# A nanobody against a flavodoxin domain

A protein surface that mixes charged side chains, hydrophobic ones and exposed backbone poses a chemical problem: every polar group that a binder covers loses water and needs something in return. The site studied here was such a surface, formed by a strand, two helices and nearby loops of a flavodoxin domain-containing protein from unclassified Euryarchaeota. The structures and binding effects described below came from computation, and none was measured.

Target sequence: MKTLIVYDSKHGSTEKICNWIKEGIGDADICNVNNVSSLNYDLILVGSPIYFGKPLKSVISFLDDKRDELKNKRIIPFVVCIRNGKKYLSKLKKFIPNAEDGKIFRGRFLFHKLNKEECINFGRMMK

Starting nanobody sequence: QVQLVESGGGPVEAGGSLRLSCAASGRTDDILAMAWFRQAPGKEREFLSVLNWLNGSTSIADSVKGRFTMSRDPAKITVYLQMNGLKPEDTAVYYCAASDWFNRRYFPNQNQYKDWGQGTQVTVSS

Predicted structure:
Amino acid sequence: MKTLIVYDSKHGSTEKICNWIKEGIGDADICNVNNVSSLNYDLILVGSPIYFGKPLKSVISFLDDKRDELKNKRIIPFVVCIRNGKKYLSKLKKFIPNAEDGKIFRGRFLFHKLNKEECINFGRMMK
Amino acid sequence: QVQLVESGGGPVEAGGSLRLSCAASGRTDDILAMAWFRQAPGKEREFLSVLNWLNGSTSIADSVKGRFTMSRDPAKITVYLQMNGLKPEDTAVYYCAASDWFNRRYFPNQNQYKDWGQGTQVTVSS
């Protein structure tokens, strides 16, 4: 199974999460949305943090621009946020045709840290 | 953290019906899936049903299809399992589970679910 993890990140938390997901998968490529050259993968994870109540515009633009190429792909969107994860995942999924799958990761806030083990275990389940 | 409380179990005669409830509280804004499992004495935990919280769709295991149905009340963050035509082999502890992950290929796998209720006993007499 050939996996691509596509993301953008503002302060590094989503990038860390992507690297831990890759650690769990093992053999996966990680690419910022601005650097994607090929979507020839069996599984594509698409991730965004939430700022100002929205996924990053760069991630939304990527999904919209690649809509026709993505429509027959297996895509798992995910969001990184402090709260309201269902709401924000729904906003991201509007740009992914027939997306049933999804994942919510808790972002860093005050004394709450990112959960490395959760991310690695999520990656292991993708194999 | 999500807390799950099952209710509605108890003794019932064969052919009867029960409706199980599972109320979720705590950090419910991250729930993407809620599921029902059961565990009969001496057996492994068995997947029964899952609800995709974003679109309300449900999937049900073939072993109980036609007899069991799953539904929800989104205002109460509660799911239900309507069980009809109950048989002695349905005797089990019934568990509610929740996840911040929905995956159409892995939802029968109990390892997808991070939060579990304590269970409610259903006992079907012949």
């Amino acid at each position: 199974m050939k996996t691509l993890i596509v993301y953008d990140s503002k302060h590094g938390s989503t990038e860390k999460i992507c690297n831990w997901i890759k650690e769990g998968i093992g053999d996966a490529d990680i690419c910022n949305v601005n650097n994607v050259s090929s979507l020839n993968y069996d599984l594509i994870l698409v991730g965004s943090p939430i700022y100002f109540g929205k996924p990053l515009k760069s991630v939304i633009s990527f999904l919209d621009d690649k809509r026709d190429e993505l429509k027959n792909k297996r895509i798992i969107p995910f969001v990184v946020c402090i709260r309201n994860g269902k709401k924000y995942l729904s906003k991201l999924k509007k740009f992914i045709p027939n997306a049933e799958d999804g994942k919510i990761f808790r972002g860093r806030f005050l004394f709450h840290k990112l959960n490395k083990e959760e991310c690695i275990n999520f990656g292991r389940m993708m194999k | 953290q999500v807390q799950l409380v099952e209710s509605g179990g108890g003794p019932v005669e064969a052919g009867g019906s029960l409706r199980l409830s599972c109320a979720a509280s705590g950090r419910t804004d991250d729930i993407l899936a809620m599921a029902w499992f059961r565990q009969a004495p001496g057996k492994e935990r068995e997947f029964l049903s899952v609800l995709n919280w974003l679109n309300g769709s449900t999937s049900i295991a073939d072993s109980v299809k036609g007899r069991f149905t799953m539904s929800r009340d989104p205002a109460k963050i509660t799911v239900y399992l309507q069980m009809n035509g109950l048989k002695p082999e349905d005797t089990a502890v019934y568990y509610c589970a929740a996840s911040d992950w929905f995956n159409r290929r892995y939802f029968p796998n109990q390892n997808q679910y991070k939060d579990w209720g304590q269970g409610t006993q259903v006992t079907v007499s012949s």

Residues were numbered sequentially along each chain, without an antibody numbering scheme. In the starting model, the binder's CDR3 paired its backbone with the target strand at G102 and I104, while binder W101 lay against target K103, F122, M125 and M126. CDR1 ran along the target segment from N84 to K86, and CDR2 rested on the helix carrying K86, L89 and K93. Each variant carried one mutation in the binder and was compared with the best design so far.

## CDR3 and CDR1 around the target strand

The CDR3 variant N103R was predicted to bind worse than the starting design. Asparagine had only brushed target R74, I76, D101 and M126. Arginine packed against the last three and hydrogen-bonded to the M126 backbone, but it also brought a positive charge near R74, and binder D30 lost its hydrogen bond to the target G85 backbone. Repulsion may have outweighed the added packing.

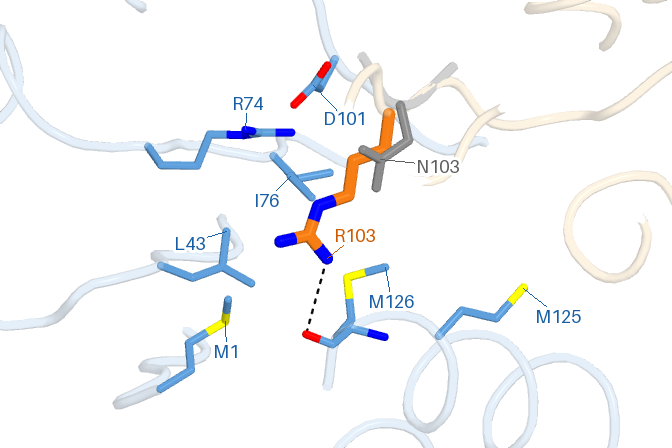
N103R is shown with the old side chain in gray, the new one in orange and target residues, including R74, I76, D101 and M126, in blue. The close-ups each come from a single predicted structure, whose polar contacts are dashed; the text follows the consensus of the predictions, so the two can differ.

One position earlier, F102R was expected to be a much weaker binder. Phenylalanine had rested against target E100 while its backbone paired with G102. With arginine, the complex could not be modelled reliably, so no new contacts could be assigned. A flexible, charged chain was presumably a poor substitute for the flat ring.

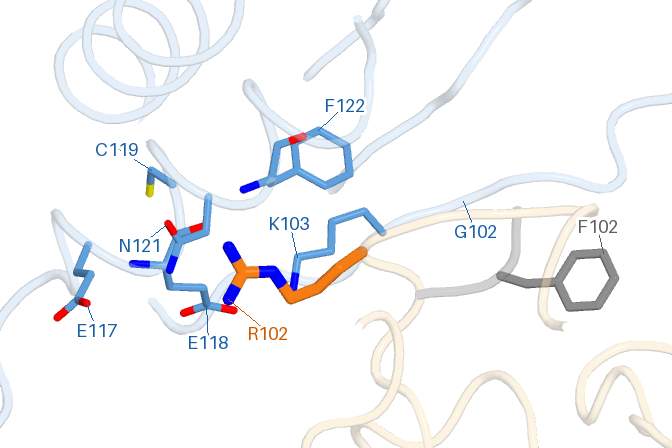
The F102R variant is laid onto the earlier design's pose, with target G102, K103, E118 and F122 among the residues drawn.

In CDR1, R27W left predicted binding about the same. Arginine had lain against target R106 despite their like charges. Tryptophan removed that repulsion and touched both R83 and R106, but binder D30 and N52 lost their hydrogen bonds to the backbones of target G85 and E100. Gains and losses may have cancelled, and the starting design remained the best so far.

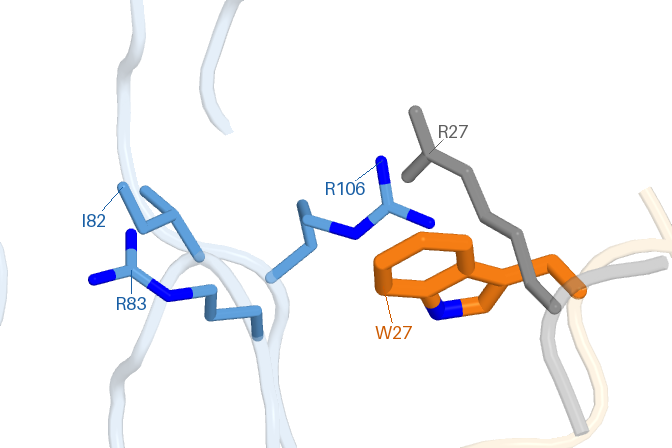
R27W is shown beside target I82, R83 and R106.

## CDR3 along the strand and the C-terminal helix

The CDR3 variant Q112L was predicted to bind better and became the best design so far. Both glutamine and leucine merely grazed target M125, and binder N52 lost its hydrogen bond to the E100 backbone, so the contacts did not explain the gain. A nonpolar side chain may have suited the neighbouring methionine better than an amide did.

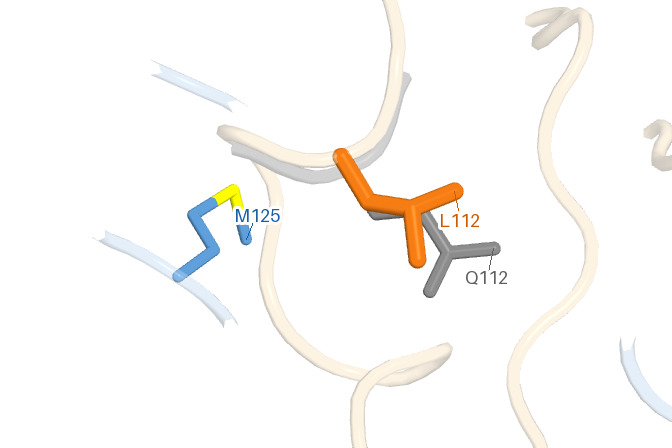
Q112L is shown near target M125.

Adding D100N to this design made no appreciable difference to predicted binding, and the mutation was not kept. Aspartate had formed a salt bridge with target K103 while sitting near the negative E118. Asparagine hydrogen-bonded to both, kept the backbone pairing with I104 and added a hydrogen bond to that residue's backbone. Giving up an attraction along with a repulsion appeared to be an even trade.

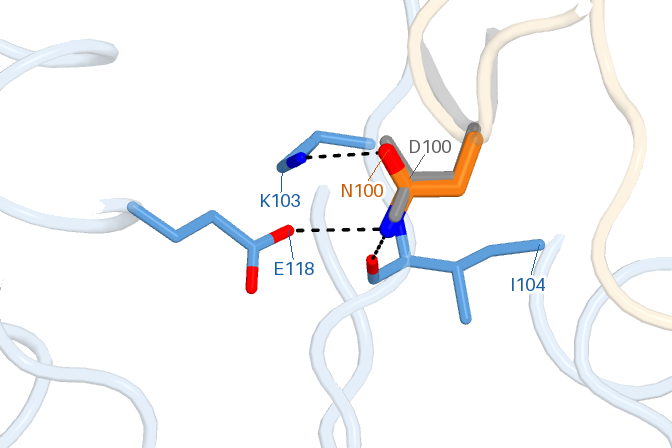
D100N is shown with target K103, I104 and E118.

L112W was expected to be a far weaker binder. Where leucine had scarcely reached target M125, tryptophan packed against both M125 and M126. More contact was therefore no guarantee of improvement. The bulky ring may have been hard to accommodate between CDR3 and the helix, although the contacts alone did not show why.

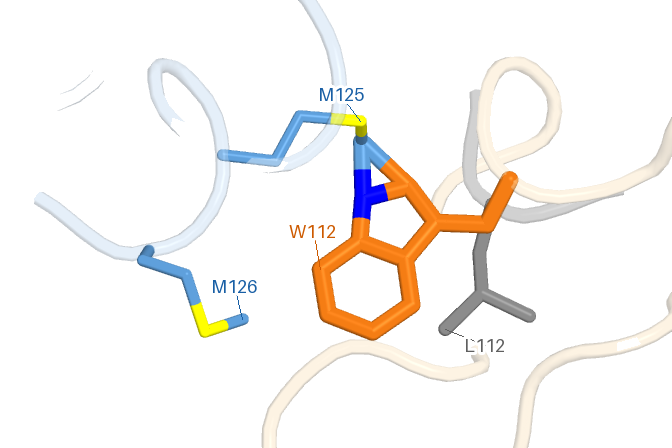
L112W is shown against target M125 and M126.

The N103K variant was predicted to bind much worse. In place of asparagine's glancing contacts, lysine packed on target I76, D101 and M126 and hydrogen-bonded to the M125 backbone. Like arginine, it placed a positive charge near R74. Binder R105 also lost its packing on R74, and binder Y106 its packing on M126. The two basic substitutions together suggested that a long cation did not suit this spot.

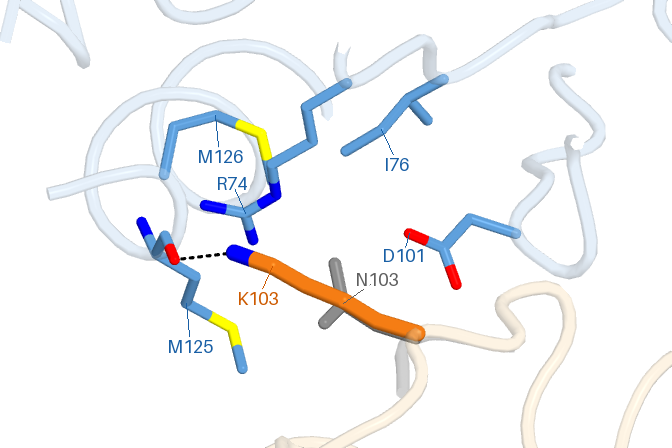
N103K is shown among target R74, I76, D101, M125 and M126.

F102I was expected to be a weaker binder. Isoleucine kept the backbone pairing with target G102 but packed on D101 instead of E100. The effects spread: binder L32 traded contact with G102 for K86, W53 left K86, and Y106 gained a hydrogen bond to the M125 backbone. Hydrophobicity alone seemed insufficient to replace the ring's shape, so Q112L remained the only mutation carried forward.

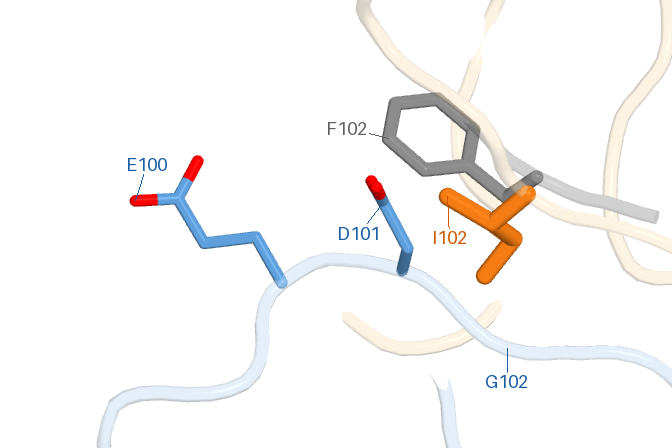
F102I is shown beside target E100, D101 and G102.

## CDR1 between loop and strand, and the neighbouring CDR3

The CDR1 variant D30F was predicted to bind better, making Q112L+D30F the best design so far. Aspartate had touched target I104 and hydrogen-bonded to the G85 backbone. Phenylalanine spread across C81, I82, R83, G85, I104 and R106. Binder D29 also gained a backbone hydrogen bond with G85, and Y106 one to the M125 backbone. The ring probably filled a recess between loop and strand that aspartate had left largely unused.

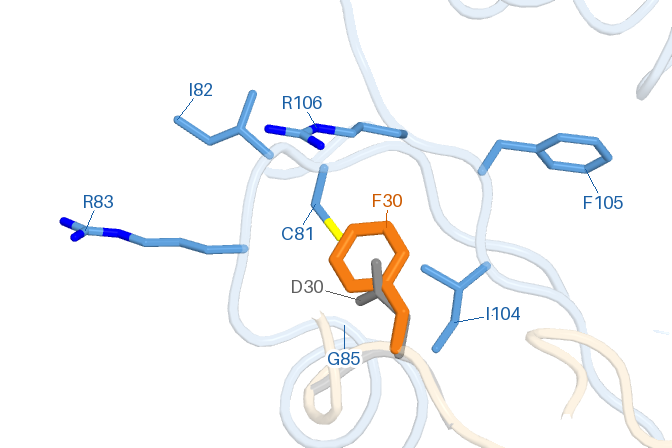
D30F is shown among target C81, I82, R83, G85, I104 and R106.

Back in CDR3, F102S was predicted to bind worse. Serine preserved the backbone pairing with target G102 but lost the ring's packing on E100. Binder R104 gained a salt bridge to E100, N103 settled against D101, and L32 again shifted from G102 to K86. These adjustments apparently could not compensate for the missing aromatic surface.

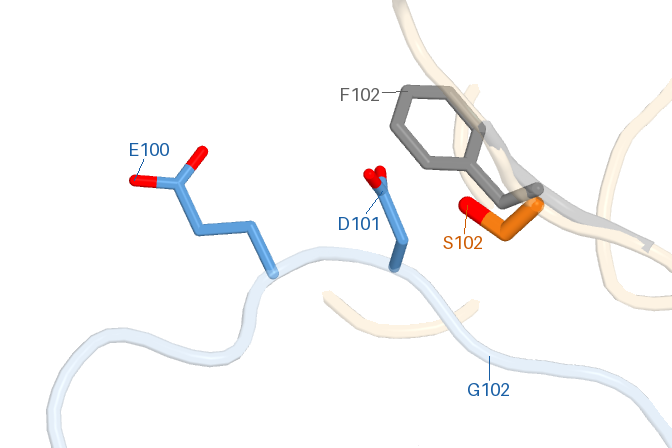
F102S is shown with target E100, D101 and G102.

The CDR1 variant L32S was expected to be a much weaker binder. Leucine had nestled among target L89, G102, K103 and I104, whereas serine made no lasting contact. Binder T28 lost its hydrogen bond to K86, and D29 let go of N84. CDR3 gained polar contacts, from W101 to G102, N103 to D101 and R105 to E100, but the pattern suggested that leucine was a hydrophobic anchor holding CDR1 in place.

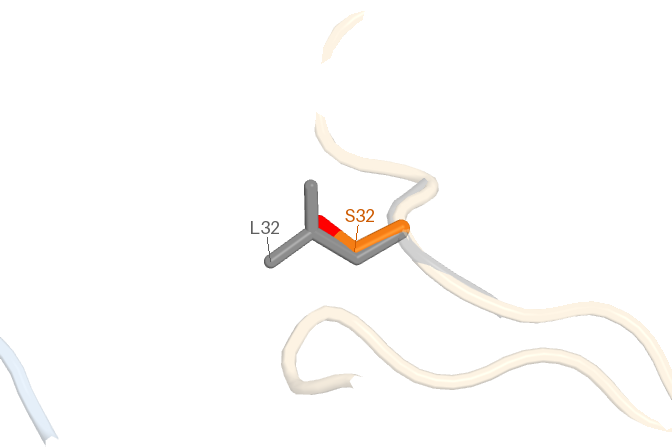
For L32S, the old binder is laid onto the new pose, with no target residue close enough to be drawn.

F30Y was predicted to bind far worse, although it added only a hydroxyl group. Tyrosine hydrogen-bonded to the backbones of target C81 and I82 and still packed on I104 and R106, but it lost phenylalanine's packing on C81, I82, R83 and G85. Accommodating the hydroxyl may have displaced the ring and cost more in desolvation than the hydrogen bonds returned. Phenylalanine was retained.

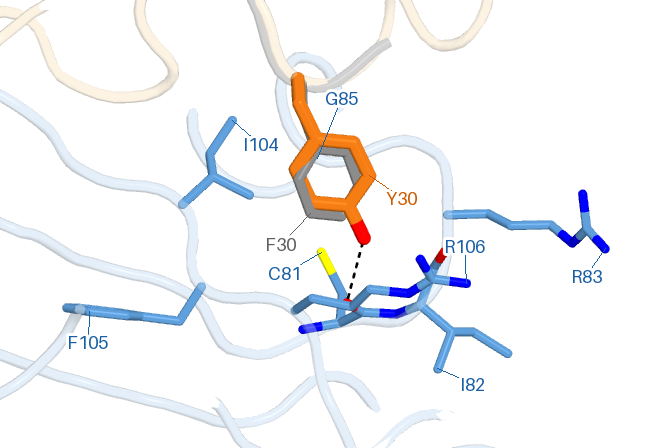
F30Y is shown with target C81, I82, I104 and R106 among the surrounding residues.

## The target loops flanking the strand

The CDR3 variant N103S was expected to be a stronger binder and became the best design so far. Asparagine's faint contacts with target R74, I76, D101 and M126 shrank to a light touch on D101, while binder R104 formed a salt bridge with E100. That bridge had also appeared with F102S, so it did not ensure a gain by itself. Taken with the arginine and lysine variants, the result suggested that a small, uncharged residue let this loop settle best.

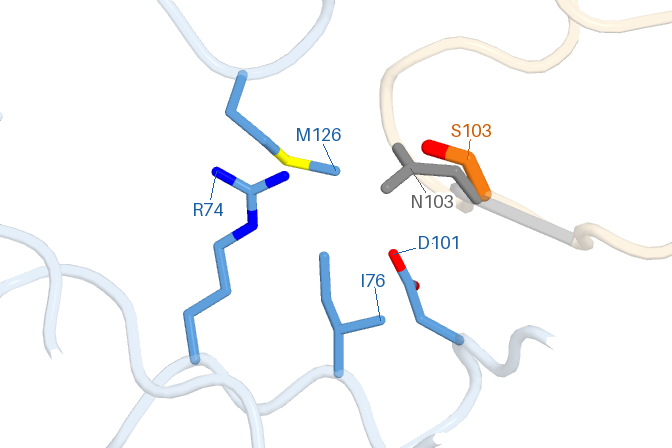
N103S is shown near target R74, I76, D101 and M126.

In CDR1, D29Y was predicted to bind much worse. Tyrosine still packed on target N84 and kept the backbone pairing with K86, but the hydrogen bonds to the N84 and G85 backbones disappeared. Binder F30 also lost contact with C81, and L54 with K93. The short aspartate had probably helped to hold the loop in a shape that seated the neighbouring ring.

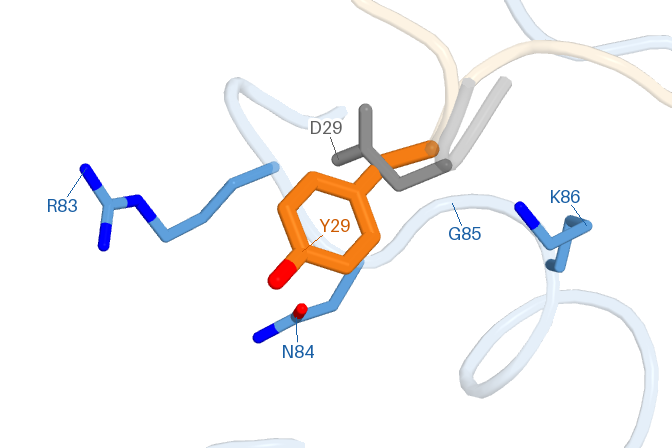
D29Y is shown beside target R83, N84, G85 and K86.

The CDR3 variant F102K was expected to be a far weaker binder. As with arginine, no trustworthy placement emerged, leaving nothing to compare with phenylalanine's packing on target E100 and pairing with G102. Both uncharged replacements had at least preserved that pairing, so a long positive side chain seemed especially disruptive here, despite the acidic residues nearby.

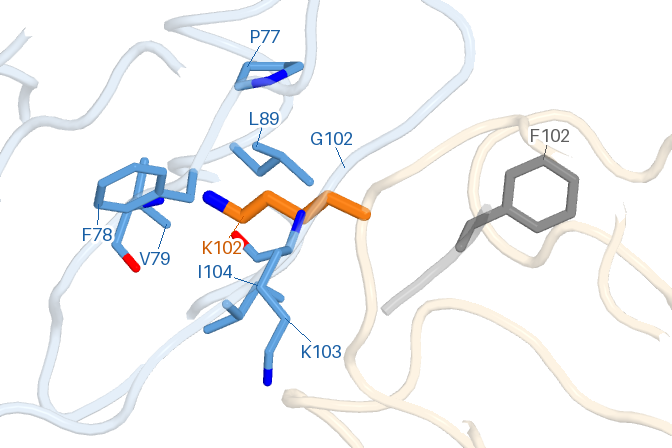
The F102K variant is laid onto the earlier design's pose, with target V79, L89, G102 and I104 among the residues drawn.

The CDR1 variant F30G was predicted to bind worse. Removing the ring replaced its broad packing with marginal contacts to target K86 and I104. Binder D29 lost its backbone pairing with G85, though it gained a hydrogen bond to K86. The likely cost was an empty recess, perhaps combined with a more flexible loop.

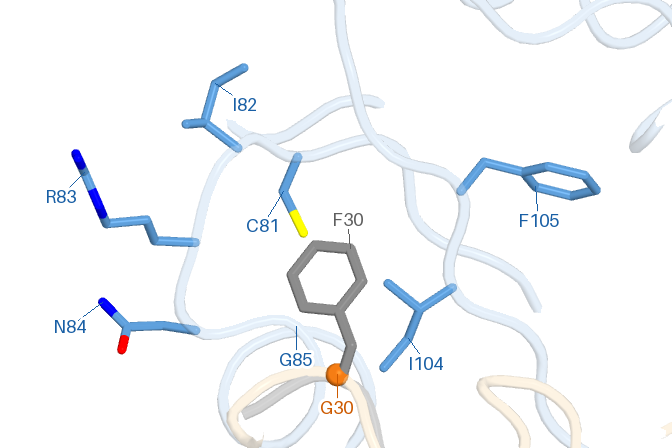
F30G is shown near target C81, I82, R83, G85 and I104.

## The whole interface

The best design overall was D30F+N103S+Q112L. It was predicted to bind far better than the starting nanobody, and its interface was modelled with confidence.

Final nanobody sequence: QVQLVESGGGPVEAGGSLRLSCAASGRTDFILAMAWFRQAPGKEREFLSVLNWLNGSTSIADSVKGRFTMSRDPAKITVYLQMNGLKPEDTAVYYCAASDWFSRRYFPNQNLYKDWGQGTQVTVSS

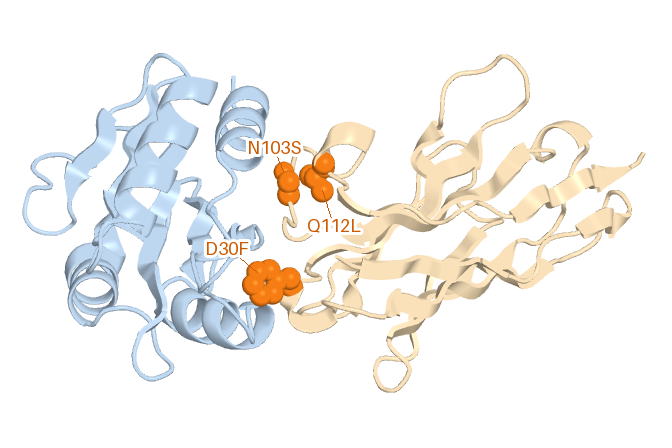
The whole final complex is shown with the target in pale blue, the binder in pale orange and the side chains of D30F, N103S and Q112L as orange spheres.

The predictions favored well-fitted nonpolar side chains arranged around backbone pairing with the target strand. Binder position 30 did best with phenylalanine between the C81–G85 segment and I104, position 32 with leucine against L89 and the strand, and position 102 with phenylalanine against E100. Aspartate at binder position 29 was favored for holding the target backbone around N84. Binder W101 covered target F122, M125 and M126, though its importance was never tested by mutation.

At the margins, the predictions favored a small, neutral serine at binder position 103 and a medium-sized leucine at 112. Position 100 accepted aspartate or asparagine, and position 27 arginine or tryptophan. They argued against long positive side chains at 102 and 103, tyrosine at 29 or 30, tryptophan at 112, and shrinking the anchors at 30, 32 and 102.